Client: My target is a bacterial DUF4288 domain-containing protein: MNSYSVRCIFEVPKEHSNKSAFLYEERITIWRAKDIDEAIDKAAEEAEIYADSNSLSYTGLAQAYWMFTKTDLDGVEVFSLMRESGLKTDDYLDAFFSTGNERQKGMDLPEPL

The starting minibinder is: VPEPRLIILTAINERGREEVAVSEDVHVEVAIEAIAQHLAGDLYTGPDSTVRVEVEVDGEPYDTIIFERRR

Computed backbone of the complex, before any changes:
């Protein structure tokens, strides 16, 4: 068992955004898992529940890092940030979260190449 | 229950500088590592890339973390 951090990106539906800009949430959660693939699966499942509960749409992006610090936290949010952007979802993700450095196992991300 | 701490992380390399501010009350050390890793990941420019992340907590210097990507 290891500790992992997983970043998930959400979009705010149009009815909550009255401006010409789009609104997104970046959220990081902490997981106990045997490997990075399990951590991503756990985080993505929780992301769907989170999105439903908060009237958000989950983009399907999940980016994970193995943590040096071991912790017993499992399914705990440690970061949330709202951002405005003029970019639609695919362009927003491509511009800000498609660096090639991270472990990406997003359910609907296009390959960066 | 502890009072929330204001955490400021600044990731810096030759490509640029990114800063985030977060309020955290319970899992400060875990939050710092997780946020720093994702910020550094956003700034990596290629192999042999390094990113320095400076951390302040409640206006005081707290840590400086160096991330290196060699492979």
């Amino acid at each position: 068992m290891n500790s992992y951090s997983v970043r998930c990106i959400f979009e705010v539906p149009k009815e909550h955004s009255n401006k010409s800009a789009f609104l997104y949430e970046e959220r990081i959660t902490i997981w106990r898992a045997k490997d990075i693939d399990e951590a991503i699966d756990k985080a993505a499942e929780e992301a769907e529940i989170y999105a439903d509960s908060n009237s958000l749409s989950y983009t399907g992006l999940a980016q994970a890092y193995w943590m040096f610090t071991k912790t017993d936290l499992d399914g705990v949010e440690v970061f949330s940030l709202m951002r405005e952007s003029g970019l639609k979802t695919d362009d927003y993700l491509d511009a800000f979260f498609s660096t090639g450095n991270e472990r990406q196992k997003g359910m609907d991300l296009p390959e960066p190449l | 229950v502890p009072e929330p701490r204001l955490i400021i992380l600044t990731a810096i390399n030759e490509r640029g500088r990114e800063e985030v501010a977060v309020s955290e009350d319970v899992h400060v050390e875990v939050a710092i590592e997780a946020i720093a890793q994702h910020l550094a990941g956003d700034l990596y420019t290629g192999p042999d890339s390094t990113v320095r992340v400076e951390v302040e907590v409640d206006g005081e210097p707290y840590d400086t973390i160096i991330f290196e990507r060699r492979r």

Where do they meet?

Consultant: The binder's first helix lies across the target's strands and an adjoining loop. Binder Val30 and Ile35 contact target Ile30 and Phe79, respectively. Binder Glu33 hydrogen-bonds to the loop at target Phe68 and Thr69, His38 to target Ser5, and Asp42 forms a salt bridge with target Arg7. Every structure and binding outcome here is computed, and none is measured.

Client: Call the best design at each point the parent. What happens with Val20Tyr/Glu33Tyr?

Consultant: Predicted affinity falls sharply, and no reliable binding arrangement emerges. In the parent, Val20 only grazes target Phe79, while Glu33 hydrogen-bonds to the backbone of target Phe68 and Thr69. A bulky tyrosine may be unable to keep those bonds, but either change could be responsible.

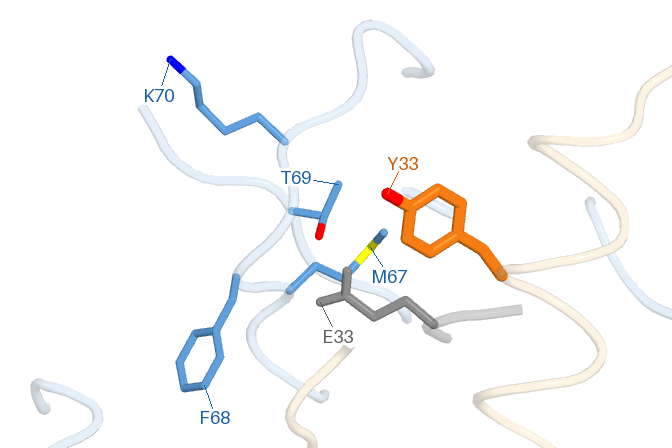
Glu33Tyr is shown near target Met67, Phe68 and Thr69, with the old side chain gray, the new one orange and target residues blue. Throughout, dashed lines are the polar contacts of just the one model drawn; the description keeps to bonds found in a majority of the models.

Client: And Ser23Gln, on the binder's second strand?

Consultant: It is predicted to bind better and becomes the parent. Serine makes no lasting contact, whereas glutamine hydrogen-bonds to the backbone of target Val78 and rests against Val78 and Phe79. The longer side chain apparently brings a polar group within reach of that strand. Binder Ala21 also replaces Val22 against target Phe79.

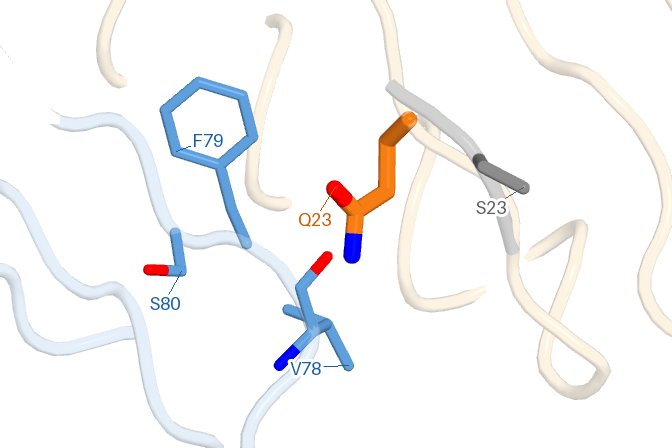
Ser23Gln is shown beside target Val78, Phe79 and Ser80.

Client: What about Ala21Lys, on the same strand?

Consultant: This mutant underperforms in silico. Alanine sits against target Phe79, but lysine finds no steady partner, and binder Gln23 loses its hydrogen bond and packing. Binder Val20 and Val22 meet Phe79 instead, suggesting that the long, charged side chain shifts the strand.

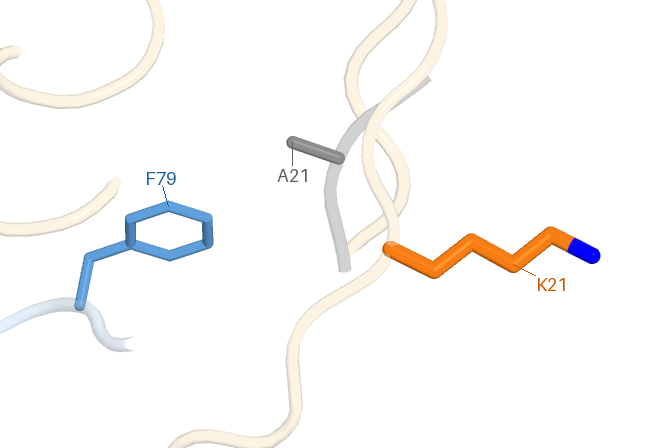
Ala21Lys is shown with target Phe79.

Client: How does Glu33Asp/Gly41Ala fare?

Consultant: The predicted effect is negative. Aspartate keeps glutamate's contacts with the target loop, and Ala41 presses on target Tyr65, which glycine only brushes. Elsewhere, binder Ala31 loses target Val78, and Gln37 loses a hydrogen bond to target Ser5. A shorter acid or an added methyl group could each nudge the helix.

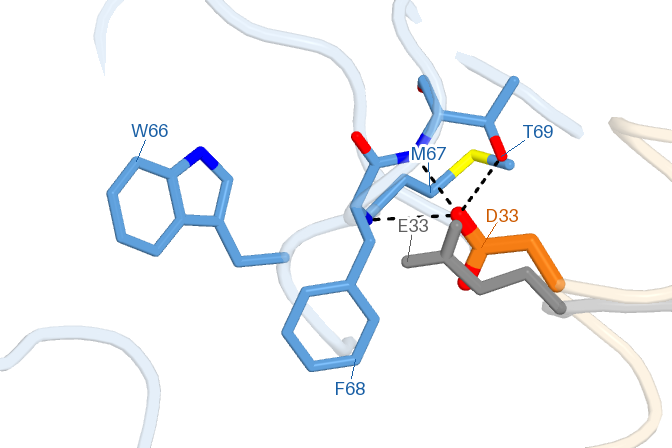
Glu33Asp is shown against target Trp66, Met67, Phe68 and Thr69.

Client: What does Gln23Phe/Ala34Trp do?

Consultant: It is a much poorer predicted binder, with no dependable placement on the target. Phenylalanine cannot make Gln23's side-chain hydrogen bond. Ala34, in the helix, lightly touches target Ser5, Ile28, Ile30, Met67 and Val78, so tryptophan may simply have no room. The two effects cannot be separated.

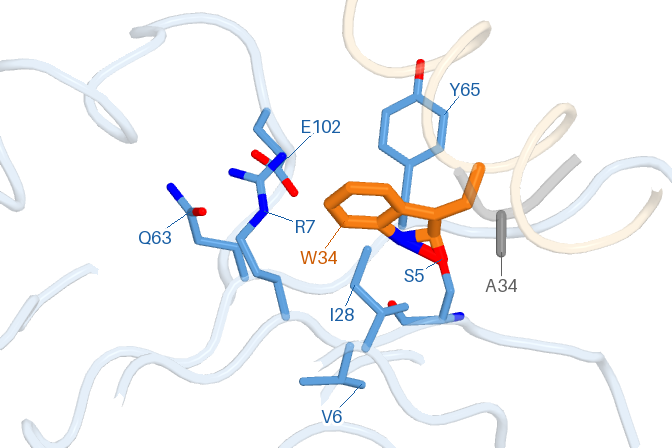
Ala34Trp is shown with target Ser5, Arg7, Ile28, Gln63 and Tyr65.

Client: And Asp25Phe/Gly41Thr?

Consultant: This pair is predicted to bind worse. Both original residues hardly meet the target, while Phe25, on the second strand, reaches target Leu73, Val76 and Val78, and Thr41 hydrogen-bonds to target Tyr65. However, binder Val30 loses target Leu73, Ala31 loses Val78, and Gln37 loses its bond to Ser5. The new contacts seem to displace existing ones.

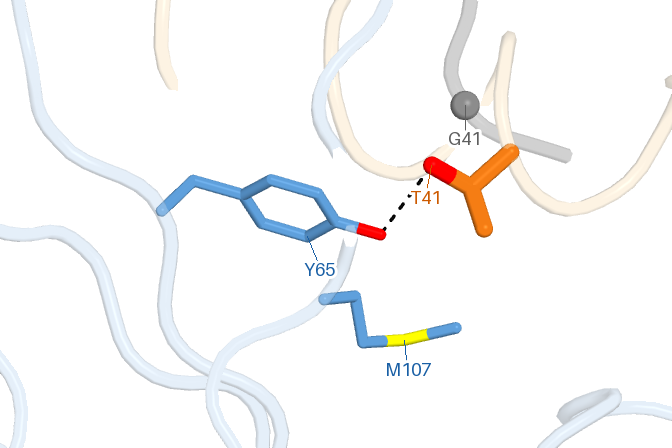
Gly41Thr is shown near target Tyr65 and Met107.

Client: What comes of Tyr44Phe/Asp48Asn?

Consultant: Predicted affinity rises, and both changes carry forward. In the loop after the helix, Tyr44 only skims target Asn101, whereas Phe44 lies against Leu109 in the target's C-terminal tail. A ring without a hydroxyl plausibly suits that hydrophobic partner. Position 48, on the third strand, has no steady contact either way, though removing its charge could contribute.

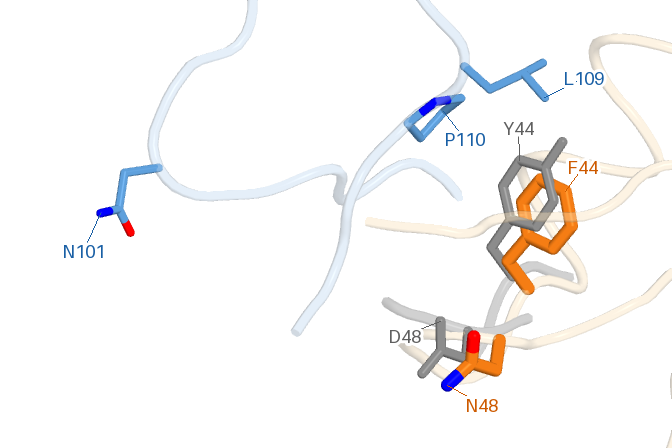
Tyr44Phe and Asp48Asn are shown with target Asn101, Leu109 and Pro110.

Client: How about Ala34Asn/Arg71Asn?

Consultant: The predicted effect is strongly negative, and the complex has no trustworthy pose. Arg71, at the binder's end, has no regular target partner in the parent. That makes position 34 the likelier cause, since a larger, polar group would enter tight, mostly hydrophobic surroundings, but this remains an inference.

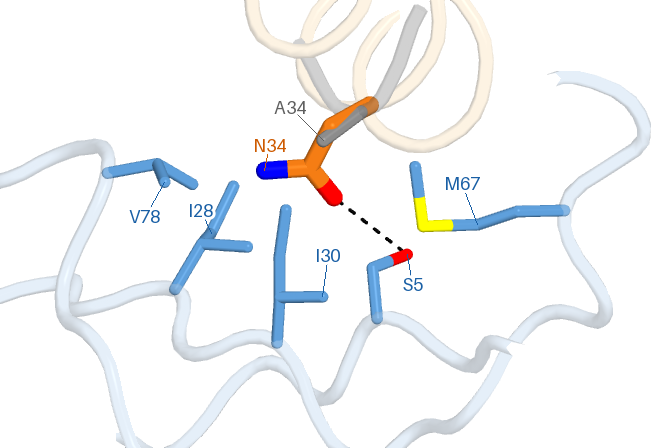
Ala34Asn is shown among target Ser5, Ile28, Ile30, Met67 and Val78.

Client: What happens with Val30Ile/Glu33Lys?

Consultant: The mutant is a poorer predicted binder. Isoleucine keeps valine's contacts with target Ile30, Thr71 and Leu73. Lysine still hydrogen-bonds to target Thr69 but loses Met67 and the backbone bonds at Phe68 and Thr69. An acid can accept hydrogen bonds from backbone NH groups and lysine cannot, which may explain the decline.

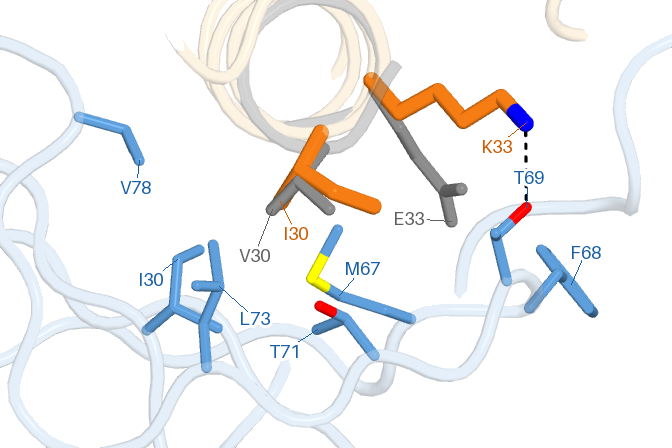
Val30Ile and Glu33Lys are shown with target Ile30, Met67, Phe68, Thr69, Thr71 and Leu73.

Client: And His27Glu, in the loop before the helix?

Consultant: Predicted affinity falls. Both side chains lean on target Leu73, so the contacts do not explain it. A negative charge may be less comfortable than a histidine ring beside leucine.

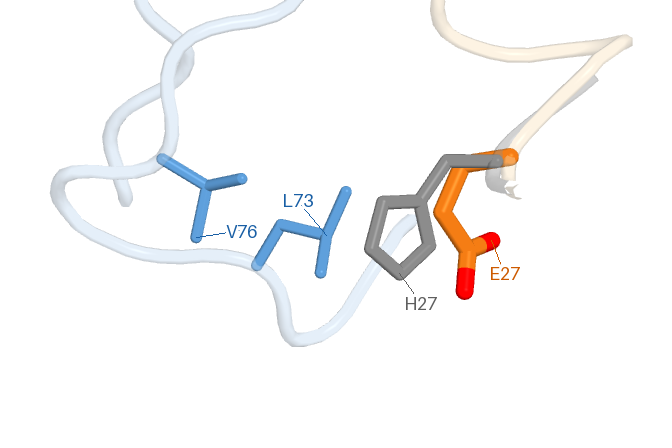
His27Glu is shown beside target Leu73 and Val76.

Client: What does Val30Leu do?

Consultant: Predicted binding is essentially unchanged, so the parent stays. Leucine keeps target Thr71 but trades Ile30 and Leu73 for Met67 and Thr69, while binder Ala31 regains target Val78. It looks like an even exchange of packing partners.

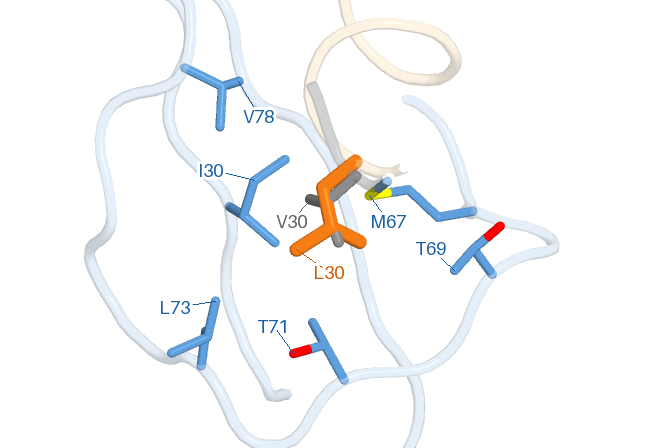
Val30Leu is shown among target Ile30, Met67, Thr69, Thr71 and Leu73.

Client: What about Asp42Leu, toward the helix's other end?

Consultant: It is predicted to bind far worse. Leucine contacts target Arg7 and Phe97, but the salt bridge to Arg7 disappears. Since this is the only change, the result suggests that hydrophobic packing is a poor substitute for charge pairing here.

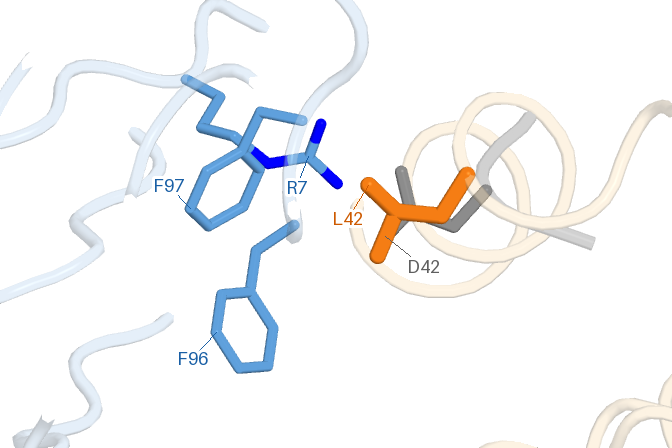
Asp42Leu is shown with target Arg7, Phe96 and Phe97.

Client: How does Asp25Ala/Phe67Tyr fare?

Consultant: It outperforms the parent in silico and takes its place. On the binder's fourth strand, Phe67 just grazes target Leu109, while Tyr67 settles against Leu109 and Pro112. Binder Ala40 gains target Leu109, Phe44 gains Pro110, and Gln23 moves its backbone bond from target Val78 to Ser80. Ala25 makes no steady contact but removes an acid near target Glu77. Closer tail packing and reduced repulsion could both help.

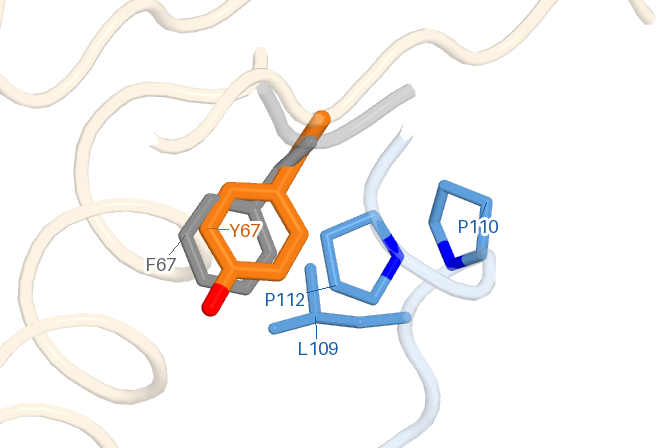
Phe67Tyr is shown with target Leu109, Pro110 and Pro112.

Client: And Ala21Ser/Glu68Leu?

Consultant: Predicted affinity drops steeply. Serine largely loses alanine's contact with target Phe79. On the fourth strand, Leu68 meets target Pro110, which glutamate scarcely touches, and binder Arg71 gains a salt bridge to target Glu111. Yet binder Gln37 and Ala40 lose target Leu109, and Gln23 loses Val78. Loosening at both edges of the site may outweigh the gains.

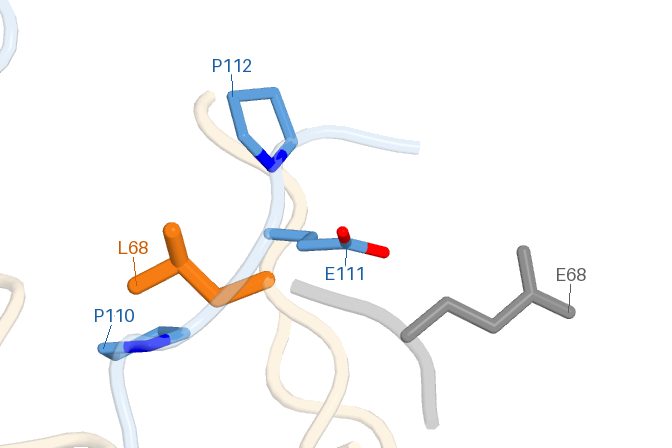
An overlay shows Glu68Leu beside target Pro110, Glu111 and Pro112.

Client: What comes of Gln37Leu/Tyr67Phe?

Consultant: The predicted effect is negative. Leu37 contacts target Tyr65 and Met67 but cannot make glutamine's hydrogen bonds to target Ser5 and the Trp66 backbone. Phe67 gives up tyrosine's packing on target Leu109 and Pro112, and binder Ala40 and Phe44 also lose Leu109. Either set of losses could account for it.

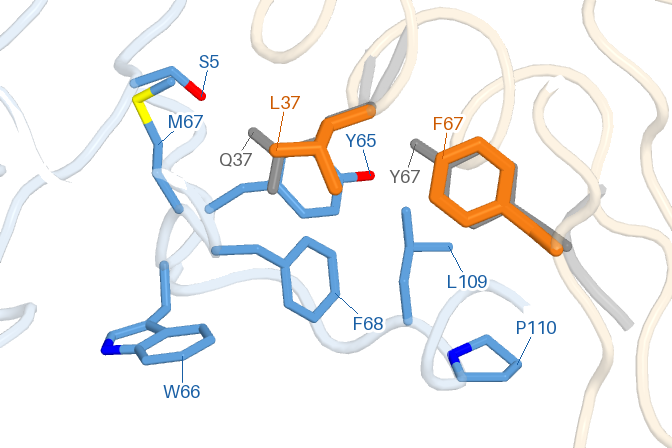
Gln37Leu and Tyr67Phe are shown with target Ser5, Tyr65, Trp66, Met67, Leu109 and Pro110.

Client: How about Glu33Tyr/Ala34Tyr?

Consultant: This mutant underperforms badly in silico, with no credible docked arrangement. One ring replaces the acid that bonds to the target loop, and the other enters alanine's confined space. Lost hydrogen bonds and crowding are both plausible, in line with the earlier mutants carrying bulky rings at these positions.

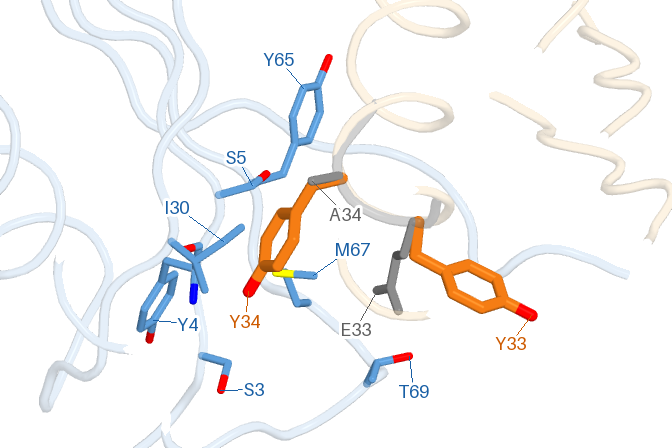
An overlay shows Glu33Tyr and Ala34Tyr near target Ser5, Ile30, Tyr65, Met67 and Thr69.

Client: What happens with Phe44Tyr/Tyr67Phe?

Consultant: It is predicted to bind much worse. In the parent, both rings lie on the target's tail, sharing Leu109. Once swapped, neither keeps a steady contact. Binder Gln37 and Ala40 also lose target Leu109, and binder Ile66 loses its backbone hydrogen bond to target Leu113. The tail's packing seems sensitive to which ring carries the hydroxyl.

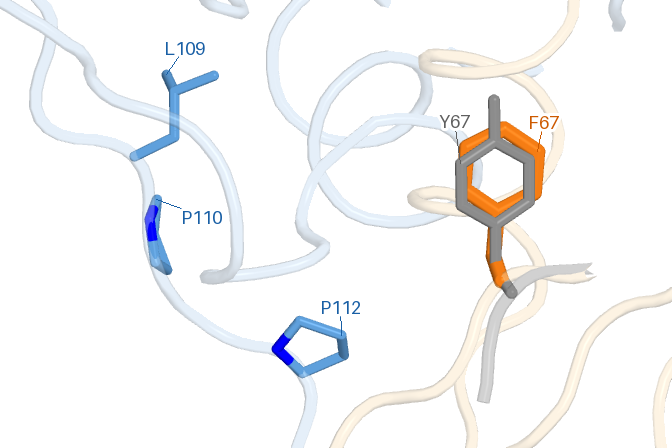
Tyr67Phe is shown near target Leu109, Pro110 and Pro112.

Client: And Val30Ala/Phe44Tyr?

Consultant: Predicted affinity falls. Alanine only brushes target Ile30, Thr71 and Leu73, where valine packs, although binder Ala34 gains target Ile30. Tyr44 loses target Leu109 and keeps just a faint touch on Pro110. Both changes thin out hydrophobic contact, so they may share the cost.

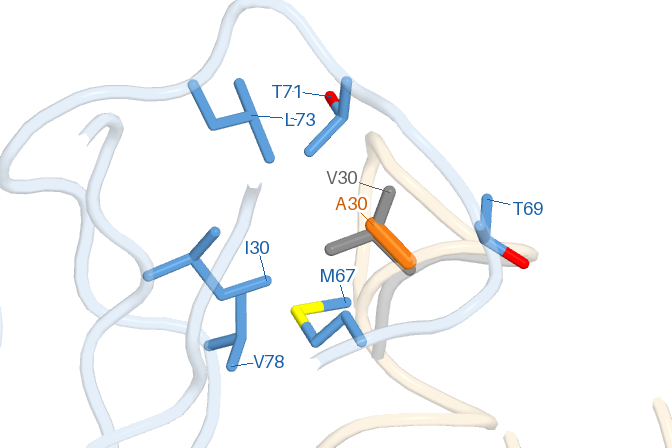
Val30Ala is shown among target Ile30, Met67, Thr71 and Leu73.

Client: Which design comes out best overall?

Consultant: The one carrying Ser23Gln/Asp25Ala/Tyr44Phe/Asp48Asn/Phe67Tyr. It has a confidently modelled interface and is predicted to bind far better than the starting design: VPEPRLIILTAINERGREEVAVQEAVHVEVAIEAIAQHLAGDLFTGPNSTVRVEVEVDGEPYDTIIYERRR

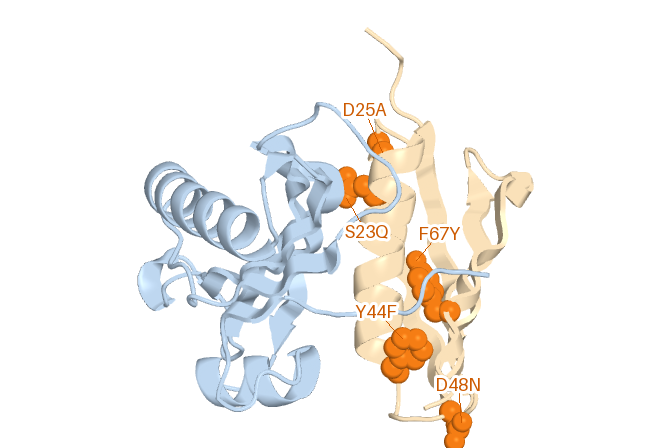
The final complex shows the target in pale blue and the binder in pale orange, with side chains that differ from the start as orange spheres.

Client: So what does this target want from a binder?

Consultant: The predictions favor a close-fitting helix with polar anchors. These are an acid at binder position 42 for target Arg7, glutamate at 33 for the backbone of target Phe68 and Thr69, and glutamine at 37 for target Ser5 and Trp66. His38 also bonds to target Ser5 and binder Ile35 packs on target Phe79, though neither is varied here. Position 30 suits a medium hydrophobic side chain, valine or leucine.

On one flank, they favor binder Gln23 reaching the target strand from Val78 to Ser80, a small Ala21 against target Phe79, and His27 beside target Leu73. On the other, they favor binder Phe44 and Tyr67 against the target's Leu109, Pro110 and Pro112, although both rings arrive alongside another change.

They argue against replacing Asp42 with leucine, or putting lysine at 21 or glutamate at 27. On the evidence of paired changes only, they also disfavor enlarging Ala34 or Gly41 and replacing Glu33. Throughout, they favor new contacts that leave the existing anchors in place.